# Nanobody design against a Thermoprotei GINS subunit domain-containing protein

Target sequence: MVLPLEAYLRLVKARRLMGSVRVLALRDLGRLPVDREWIEVRRGDEVSLPLWLALELSRRGYVELREGGLRDAELHRYHLLERGSKGGKLAEVREDVYLVAGLALGRLYREGSGESLVRADRMRSVLANLLDMRLGKLVNAVVSVGDRQPSEVTSVLEEMLLFKFLRRALEAWRSSVLGYAELWSR

Starting nanobody, numbered sequentially along the chain: QVQLVESGGGLVQAGGSLRLSCTASGYIFPIDVMAWYRQAPGKERELVAAITSRGLIAYADSVKGRFTISRDNTKNTVSLQMDSLKPEDTAVYYCNAMIFDDDNPRVSTFWGQGTQVTVSS

Modelled complex:
């Protein structure tokens, strides 16, 4: 069964939301059923929670995320590595780079101060440049001759999905346009 | 107070499908988190899927791609569509709800009584 790309990307998002993040409890939460465990969480405790729960608790003021975002320096390093990568090869980045970039931007927008919004604008600009470079390289890898596996091109799951989807579309397109020769058959 | 009623369990052949449903009564606002847990004989209760009132969704790796969670915020109903069922999915399935009430300093957690799902080989 072949689903739309968006449906597969929603499944990737669901997988990423199962990942752990460290939080600081801002209030007594009581006992929480976290996967196979019950944990007692009291104000001041630092605990690990799945990201889906941590985000909801954070929005309601129950916890503060202690980690879970891409640092400015880390993003700038990725940008430099991508510009310097030879032969159209995608630079190595965190496999969860888009998640952690989004978390960093989201936190800055929630803070909402003038300083935080300026930082968010700068971060978004660098991220957009990084994304554009990586997208160009990914597309070139798709059109190249060969049977490279998505995992040989990128470690980022969202990019592996895009690679698979684009390759399938290009194969179908090529088959169609080259198949006009068969109109003279029978 | 808040009460959760599950339905939709039963016996099904491997490869089959079931749809579980759970309705929360006694709370007029959208419940912050609704989830499905399961407990197989001799095993610990484990998360299967969770969905928040904003639509964030998480799945356990063991069910990803086969199970789909959804909710109706106006009725506080959560559903679990279970496709491609395996004997390993046999368990009692429990509905879970969490409420983050501003007037209550603690997270309120509620459980249903459970519904049996049995997948025969």
């Amino acid at each position: 069964m072949v689903l739309p790309l968006e449906a597969y990307l929603r499944l990737v998002k669901a997988r990423r939301l199962m990942g752990s993040v460290r939080v600081l409890a801002l209030r007594d939460l009581g006992r929480l059923p976290v996967d196979r465990e019950w944990i007692e969480v009291r104000r001041g405790d630092e605990v690990s929670l799945p990201l889906w729960l941590a985000l909801e608790l954070s929005r309601r003021g129950y916890v503060e995320l202690r980690e879970g975002g891409l640092r400015d320096a880390e993003l700038h390093r990725y940008h430099l590595l991508e510009r310097g990568s030879k032969g159209g090869k995608l630079a190595e980045v965190r496999e969860d780079v888009y998640l952690v970039a989004g978390l960093a931007l989201g936190r800055l927008y929630r803070e909402g101060s003038g300083e935080s919004l300026v930082r968010a604008d700068r971060m978004r600009s660098v991220l957009a440049n990084l994304l554009d470079m990586r997208l160009g390289k990914l597309v070139n890898a798709v059109v190249s001759v060969g049977d490279r596996q998505p995992s040989e091109v990128t470690s980022v799951l969202e990019e592996m999905l895009l690679f698979k989807f684009l390759r399938r579309a290009l194969e179908a397109w090529r088959s169609s346009v080259l198949g006009y020769a068969e109109l003279w058959s029978r | 107070q808040v009460q959760l009623v599950e339905s939709g369990g039963g016996l099904v052949q491997a490869g089959g499908s079931l749809r579980l449903s759970c309705t929360a009564s006694g709370y007029i606002f959208p419940i912050d988190v609704m989830a499905w847990y399961r407990q197989a004989p001799g095993k610990e209760r484990e998360l299967v899927a969770a969905i928040t009132s904003r639509g964030l969704i998480a799945y356990a790796d063991s069910v990803k791609g086969r199970f789909t969670i959804s909710r109706d915020n106006t009725k506080n109903t959560v559903s679990l569509q279970m496709d491609s069922l395996k004997p390993e999915d046999t368990a009692v399935y429990y509905c879970n709800a969490m409420i983050f009430d501003d007037d209550n300093p603690r997270v309120s957690t509620f459980w249903g009584q459970g519904t049996q799902v049995t997948v025969s080989s």

All structures and binding effects here are computed predictions that experiments would have to confirm.

## Glutamate in place of Asp101

With glutamate in place of Asp101 in the nanobody's CDR3, the modelled interaction is essentially unchanged. Both residues make a backbone hydrogen bond to target Tyr62, which probably explains why side-chain length matters little. Binder Pro105 also gains packing against target Arg27, but the starting design remains the current lead.

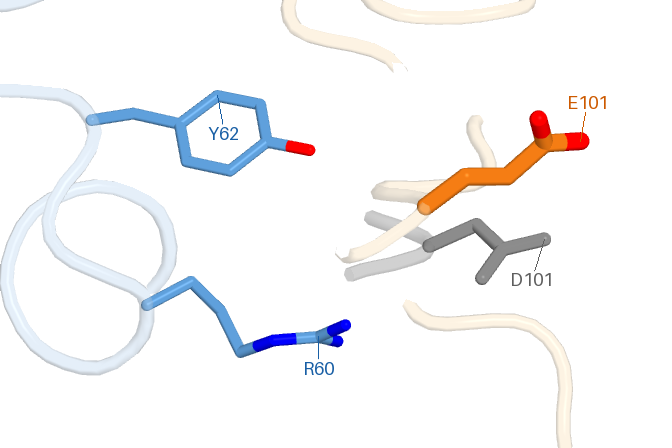
Glutamate in place of Asp101 near target Arg60 and Tyr62, with the old side chain gray, the new one orange and target residues blue. Here and below, any dashes link polar atoms that lie close in one sampled model; only those that persist from model to model count as bonds in the text.

## Glutamine in place of Phe100, tryptophan in place of Val107

Putting glutamine in place of Phe100 and tryptophan in place of Val107 makes the modelled interaction much weaker. In the current lead, these CDR3 residues cover a largely hydrophobic patch: Phe100 against target Glu56, Leu57, Arg60 and Tyr62, and Val107 against Leu29, Leu32 and Tyr62. The variant cannot be placed reliably on the target. Glutamine's polarity, tryptophan's bulk or both could be responsible, and the pair is dropped.

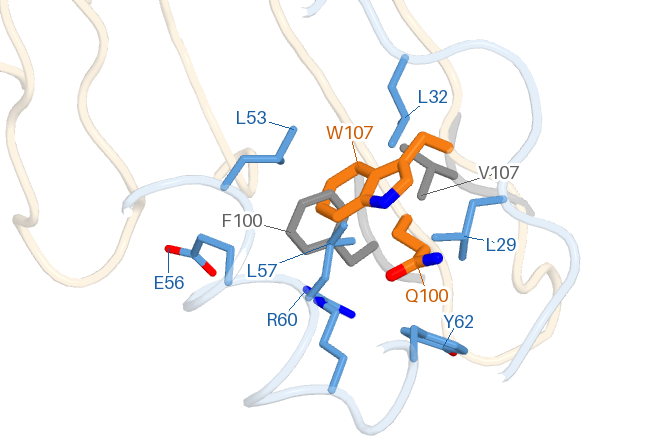
Glutamine in place of Phe100 and tryptophan in place of Val107, with target Leu29, Leu32, Leu57 and Tyr62.

## Glutamate in place of Arg106

Glutamate in place of Arg106 in CDR3 strengthens the modelled interaction. Arginine only grazes target Asp28, Gly30 and Tyr62, whereas glutamate packs against Leu29 and Gly30. Binder Asp102 gains two hydrogen bonds to Tyr62, while Asn104 and Val107 lose their contacts with it. A negative charge may suit a strand flanked by target Arg27 and Arg31, although no new salt bridge forms. This variant becomes the current lead.

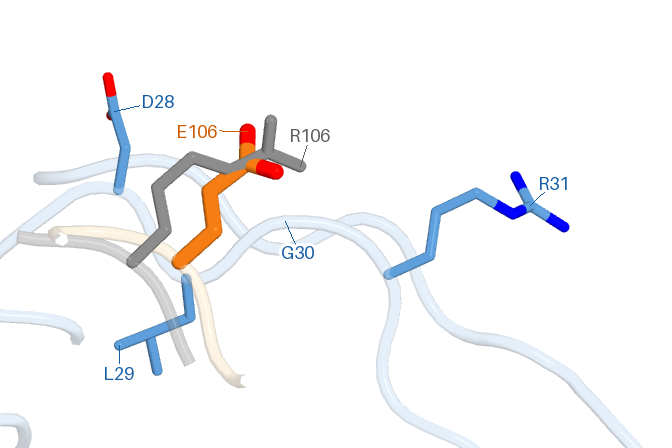
Glutamate in place of Arg106 beside target Asp28, Leu29, Gly30 and Arg31.

## Alanine in place of Pro105

The modelled interaction gets far weaker with alanine in place of Pro105. This CDR3 proline only brushes target Arg27, Asp28 and Leu29. Alanine packs against Arg27 and binder Val107 regains Tyr62, but Val107 loses its backbone hydrogen bond to target Leu29, and Glu106 loses its packing. The cost may therefore lie in the shape of the loop. Proline stays.

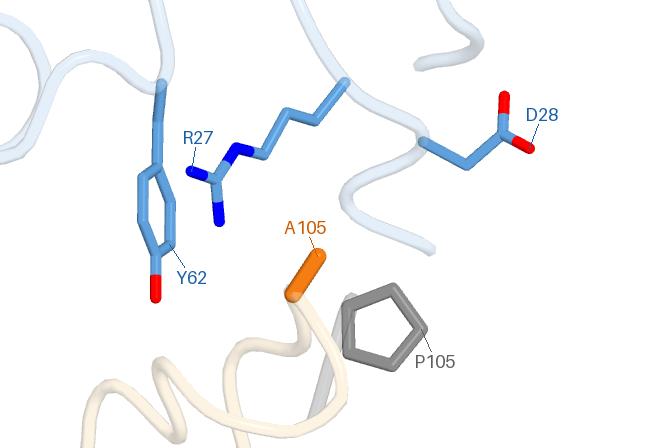
Alanine in place of Pro105 near target Arg27, Asp28 and Tyr62.

## Glutamate in place of Ile57, proline in place of Thr109

This trial combines glutamate in place of Ile57 in CDR2 with proline in place of Thr109 in CDR3, and the modelled interaction weakens sharply. Position 57 stays in marginal contact with target Ala14 and Leu17, while the proline packs more closely than threonine against Pro33 and Trp38. Elsewhere, binder Leu56 and Tyr59 lose hydrophobic contacts with target Leu55 and Leu11, and binder Asp32 nears the like-charged Glu56. These shifts may outweigh the added packing, but cannot be assigned to either mutation. Neither is kept.

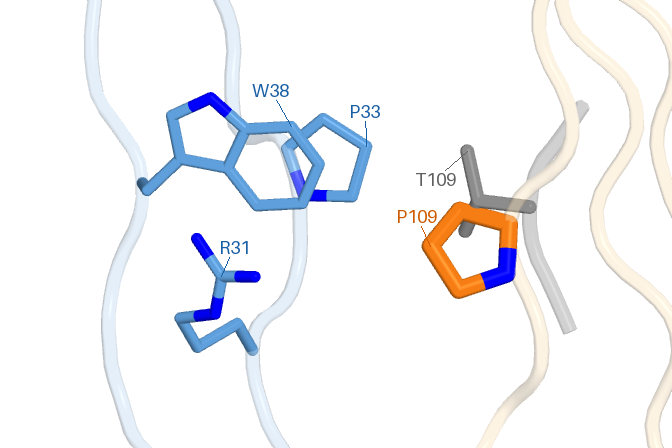
Proline in place of Thr109 beside target Arg31, Pro33 and Trp38.

## Proline in place of Ile57, isoleucine in place of Phe100

Proline in place of Ile57, together with isoleucine in place of Phe100, leaves the modelled interaction much weaker. No dependable binding geometry emerges. Proline could distort CDR2, and branched isoleucine may fit poorly where the flat ring lies against target Leu57 and Tyr62. The two effects cannot be separated, and the current lead stands.

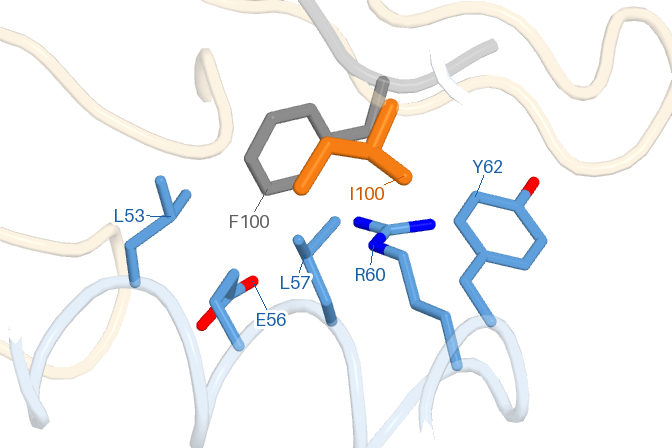
Isoleucine in place of Phe100 among target Leu53, Glu56, Leu57, Arg60 and Tyr62.

## Tyrosine in place of Arg54

With tyrosine in place of Arg54 in CDR2, the modelled interaction gets weaker. Arginine forms a salt bridge with target Glu56 while packing against the like-charged Arg59. Tyrosine keeps the packing, but loses both the repulsion and the salt bridge. Binder Thr52 gains a hydrogen bond to Glu56, though Asp32 also approaches that acid. A large ring may be a poor substitute for a direct partner to Glu56, and the mutation is discarded.

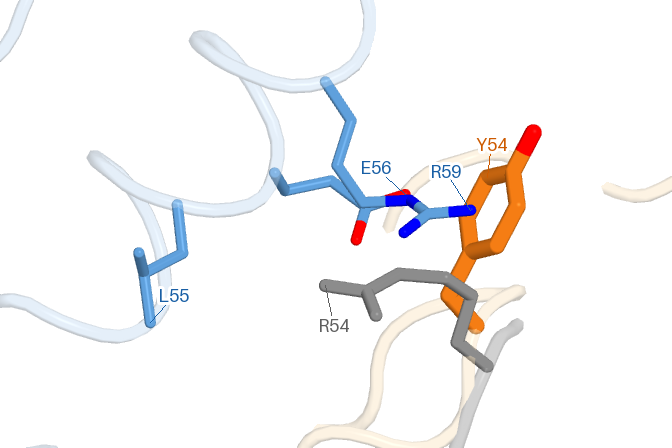
Tyrosine in place of Arg54 near target Leu55, Glu56 and Arg59.

## Glutamine in place of Leu56

Glutamine in place of Leu56 in CDR2 greatly weakens the modelled interaction. Leucine rests against target Leu55, whereas glutamine hydrogen-bonds to target Lys13. Binder Asp102 also loses its backbone bond to Tyr62. The new polar contact seemingly cannot repay the lost hydrophobic packing, so leucine is retained.

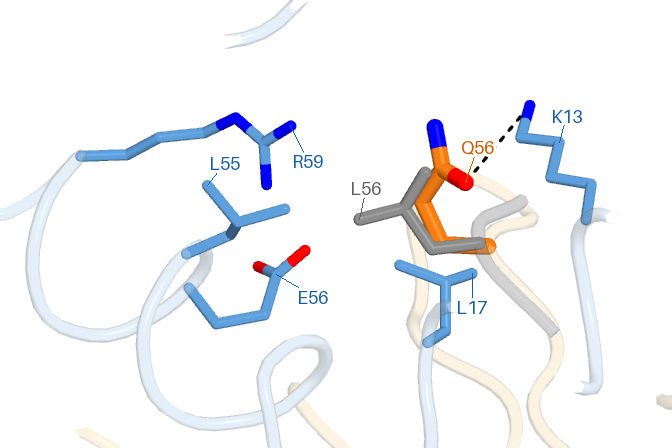
Glutamine in place of Leu56 with target Lys13, Leu17 and Leu55.

## Leucine in place of Pro105

When the binder carries leucine in place of Pro105, the modelled interaction is far weaker. The position of the nanobody becomes uncertain, leaving no new contacts to interpret. As with alanine, the CDR3 turn beside target Arg27 may be disturbed. The current lead is unchanged.

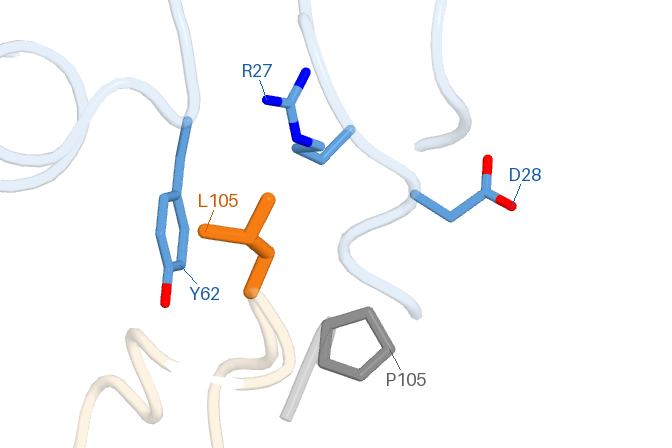
Leucine in place of Pro105 near target Arg27, Asp28 and Tyr62.

## Leucine in place of Val107

A much weaker modelled interaction follows from leucine in place of Val107. Valine packs against target Leu32 and pairs backbone to backbone with Leu29, while the leucine variant yields no trustworthy complex. Both side chains are hydrophobic, so shape is the likelier issue: β-branched valine favors an extended backbone and needs less room. That would also fit the earlier trial containing tryptophan here. Valine stays.

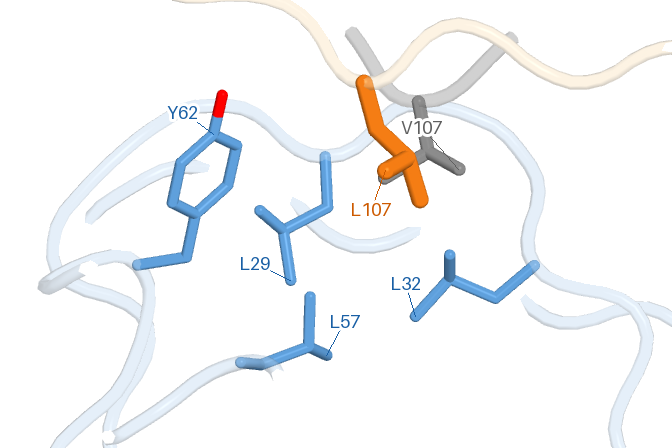
Leucine in place of Val107 among target Leu29, Leu32, Leu57 and Tyr62.

## Glutamate in place of Asp32, leucine in place of Phe100

Pairing glutamate in place of Asp32 in CDR1 with leucine in place of Phe100 weakens the modelled interaction substantially. Glutamate preserves the salt bridge to target Arg60. Leucine retains most of the ring's contacts but no longer packs against Glu56. Binder Asp102 loses both hydrogen bonds to Tyr62, which Asn104 and Val107 now contact, and Tyr59 leaves target Leu11. The missing ring is a plausible cause, though neither mutation is tested alone. Both are set aside.

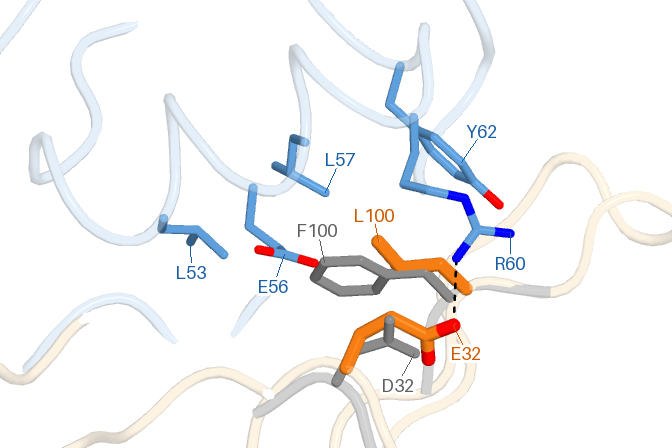
Glutamate in place of Asp32 and leucine in place of Phe100, with target Glu56, Leu57, Arg60 and Tyr62.

## Serine in place of Val33

The modelled interaction gets stronger with serine in place of Val33 in CDR1. Both residues pack against target Trp52, and the new contacts arise elsewhere: binder Leu56 and Ala58 reach target Leu17, and Asn104 makes a backbone hydrogen bond to Arg27. The smaller side chain may let the nanobody settle closer. Serine joins Glu106 in the current lead.

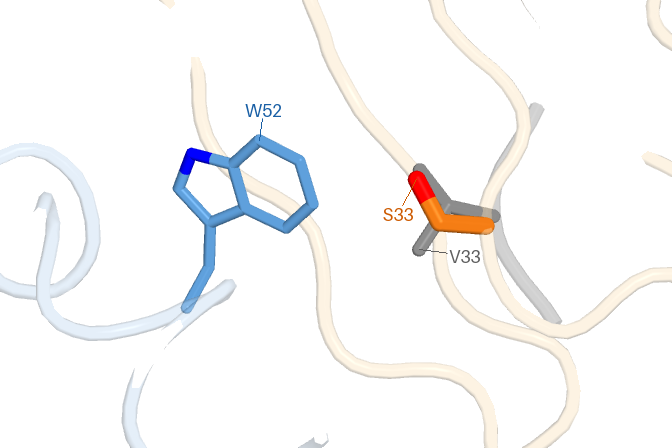
Serine in place of Val33 beside target Trp52.

## Glycine in place of Pro105

Glycine in place of Pro105 leaves the modelled interaction about the same. Proline's backbone now hydrogen-bonds to target Arg27, whereas glycine only skims the surface. Binder Asp102 takes over from Asn104 in bonding to Arg27, and Glu106 loses its packing. Alanine also loses that packing, so this alone cannot explain its penalty. Glycine may accommodate a turn that alanine and leucine disfavor, although it is tested in a different lead. It is not adopted.

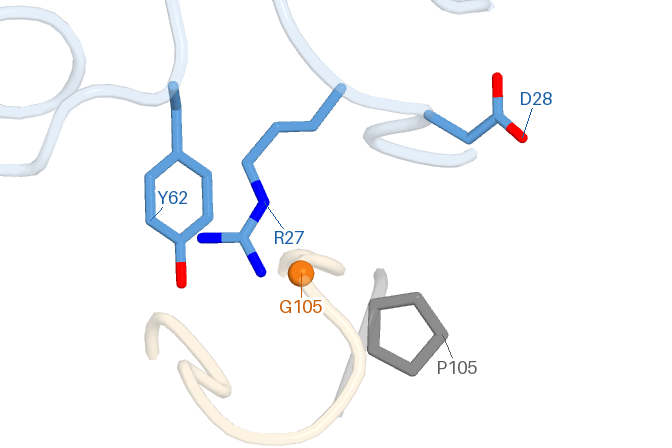
Glycine in place of Pro105 near target Arg27, Asp28 and Tyr62.

## Histidine in place of Arg54

Histidine in place of Arg54 makes no appreciable difference to the modelled interaction. In the current lead, arginine lies against target Arg59 without its earlier salt bridge. Histidine keeps the packing, relieves the repulsion and hydrogen-bonds to target Glu56, as binder Ser53 now does too. However, binder Leu56 loses Leu17, perhaps cancelling these gains. The current lead stands.

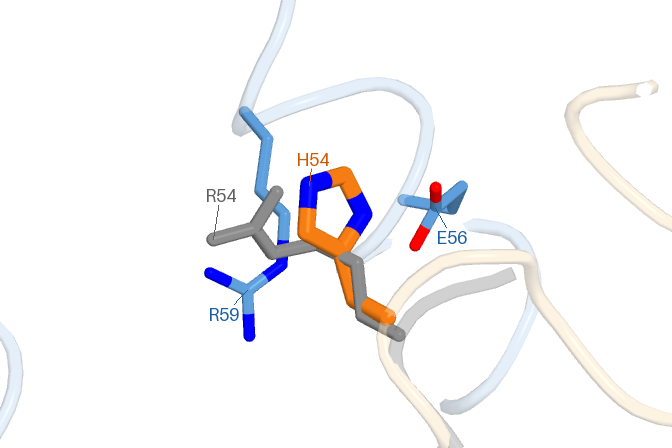
Histidine in place of Arg54 with target Glu56 and Arg59.

## Valine in place of Ser53, serine in place of Arg54

With valine in place of Ser53 and serine in place of Arg54, both in CDR2, the modelled interaction grows stronger. Ser53 has no stable target contact, and valine only brushes Glu56. Ser54 hydrogen-bonds to Glu56 and packs against Arg59 without repulsion, while binder Ser33 and Met98 lose packing against target Trp52 and Pro33, respectively. Histidine makes the same contacts at position 54 without a gain, so serine's small size or the neighboring valine may matter. Both mutations are kept.

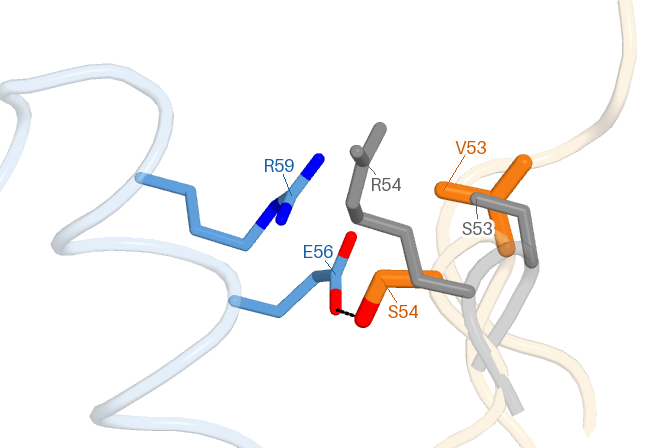
Valine in place of Ser53 and serine in place of Arg54, with target Glu56 and Arg59.

## The final design and what the target favors

The best design carries Ser33, Val53, Ser54 and Glu106, and its modelled interaction is much stronger than that of the starting nanobody.

Final sequence: QVQLVESGGGLVQAGGSLRLSCTASGYIFPIDSMAWYRQAPGKERELVAAITVSGLIAYADSVKGRFTISRDNTKNTVSLQMDSLKPEDTAVYYCNAMIFDDDNPEVSTFWGQGTQVTVSS

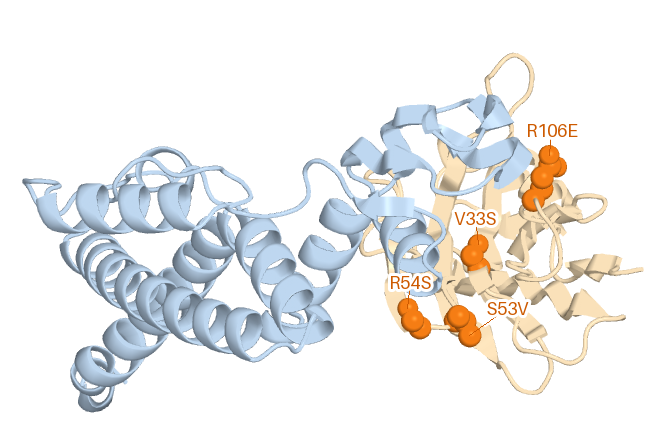
The final complex, with the target pale blue, the binder pale orange and side chains that differ from the start as orange spheres.

The predictions favor hydrophobic coverage of two areas. Binder Leu47, Ala50, Leu56 and Ala58 cover the surface formed by target Leu17, Met18, Trp52 and Leu55, while Phe100 and Val107 cover Leu29, Leu32, Leu57 and Tyr62. Position 56 appears to need a nonpolar side chain, and 107 a compact, β-branched one. An aromatic ring at 100 is the safest choice, though it is only ever replaced alongside another mutation.

Around these areas, binder acids meet target arginines: Asp32 and Asp102 with Arg60, Glu46 with Arg36, and Asp61 with Arg15. The models also favor glutamate over arginine at 106, serine at 33, and a small hydrogen-bonding residue at 54 paired with Val53. Position 105 accepts proline or glycine. The predictions argue against alanine or leucine there, tyrosine at 54, glutamine at 56, and even a modestly larger side chain at 107.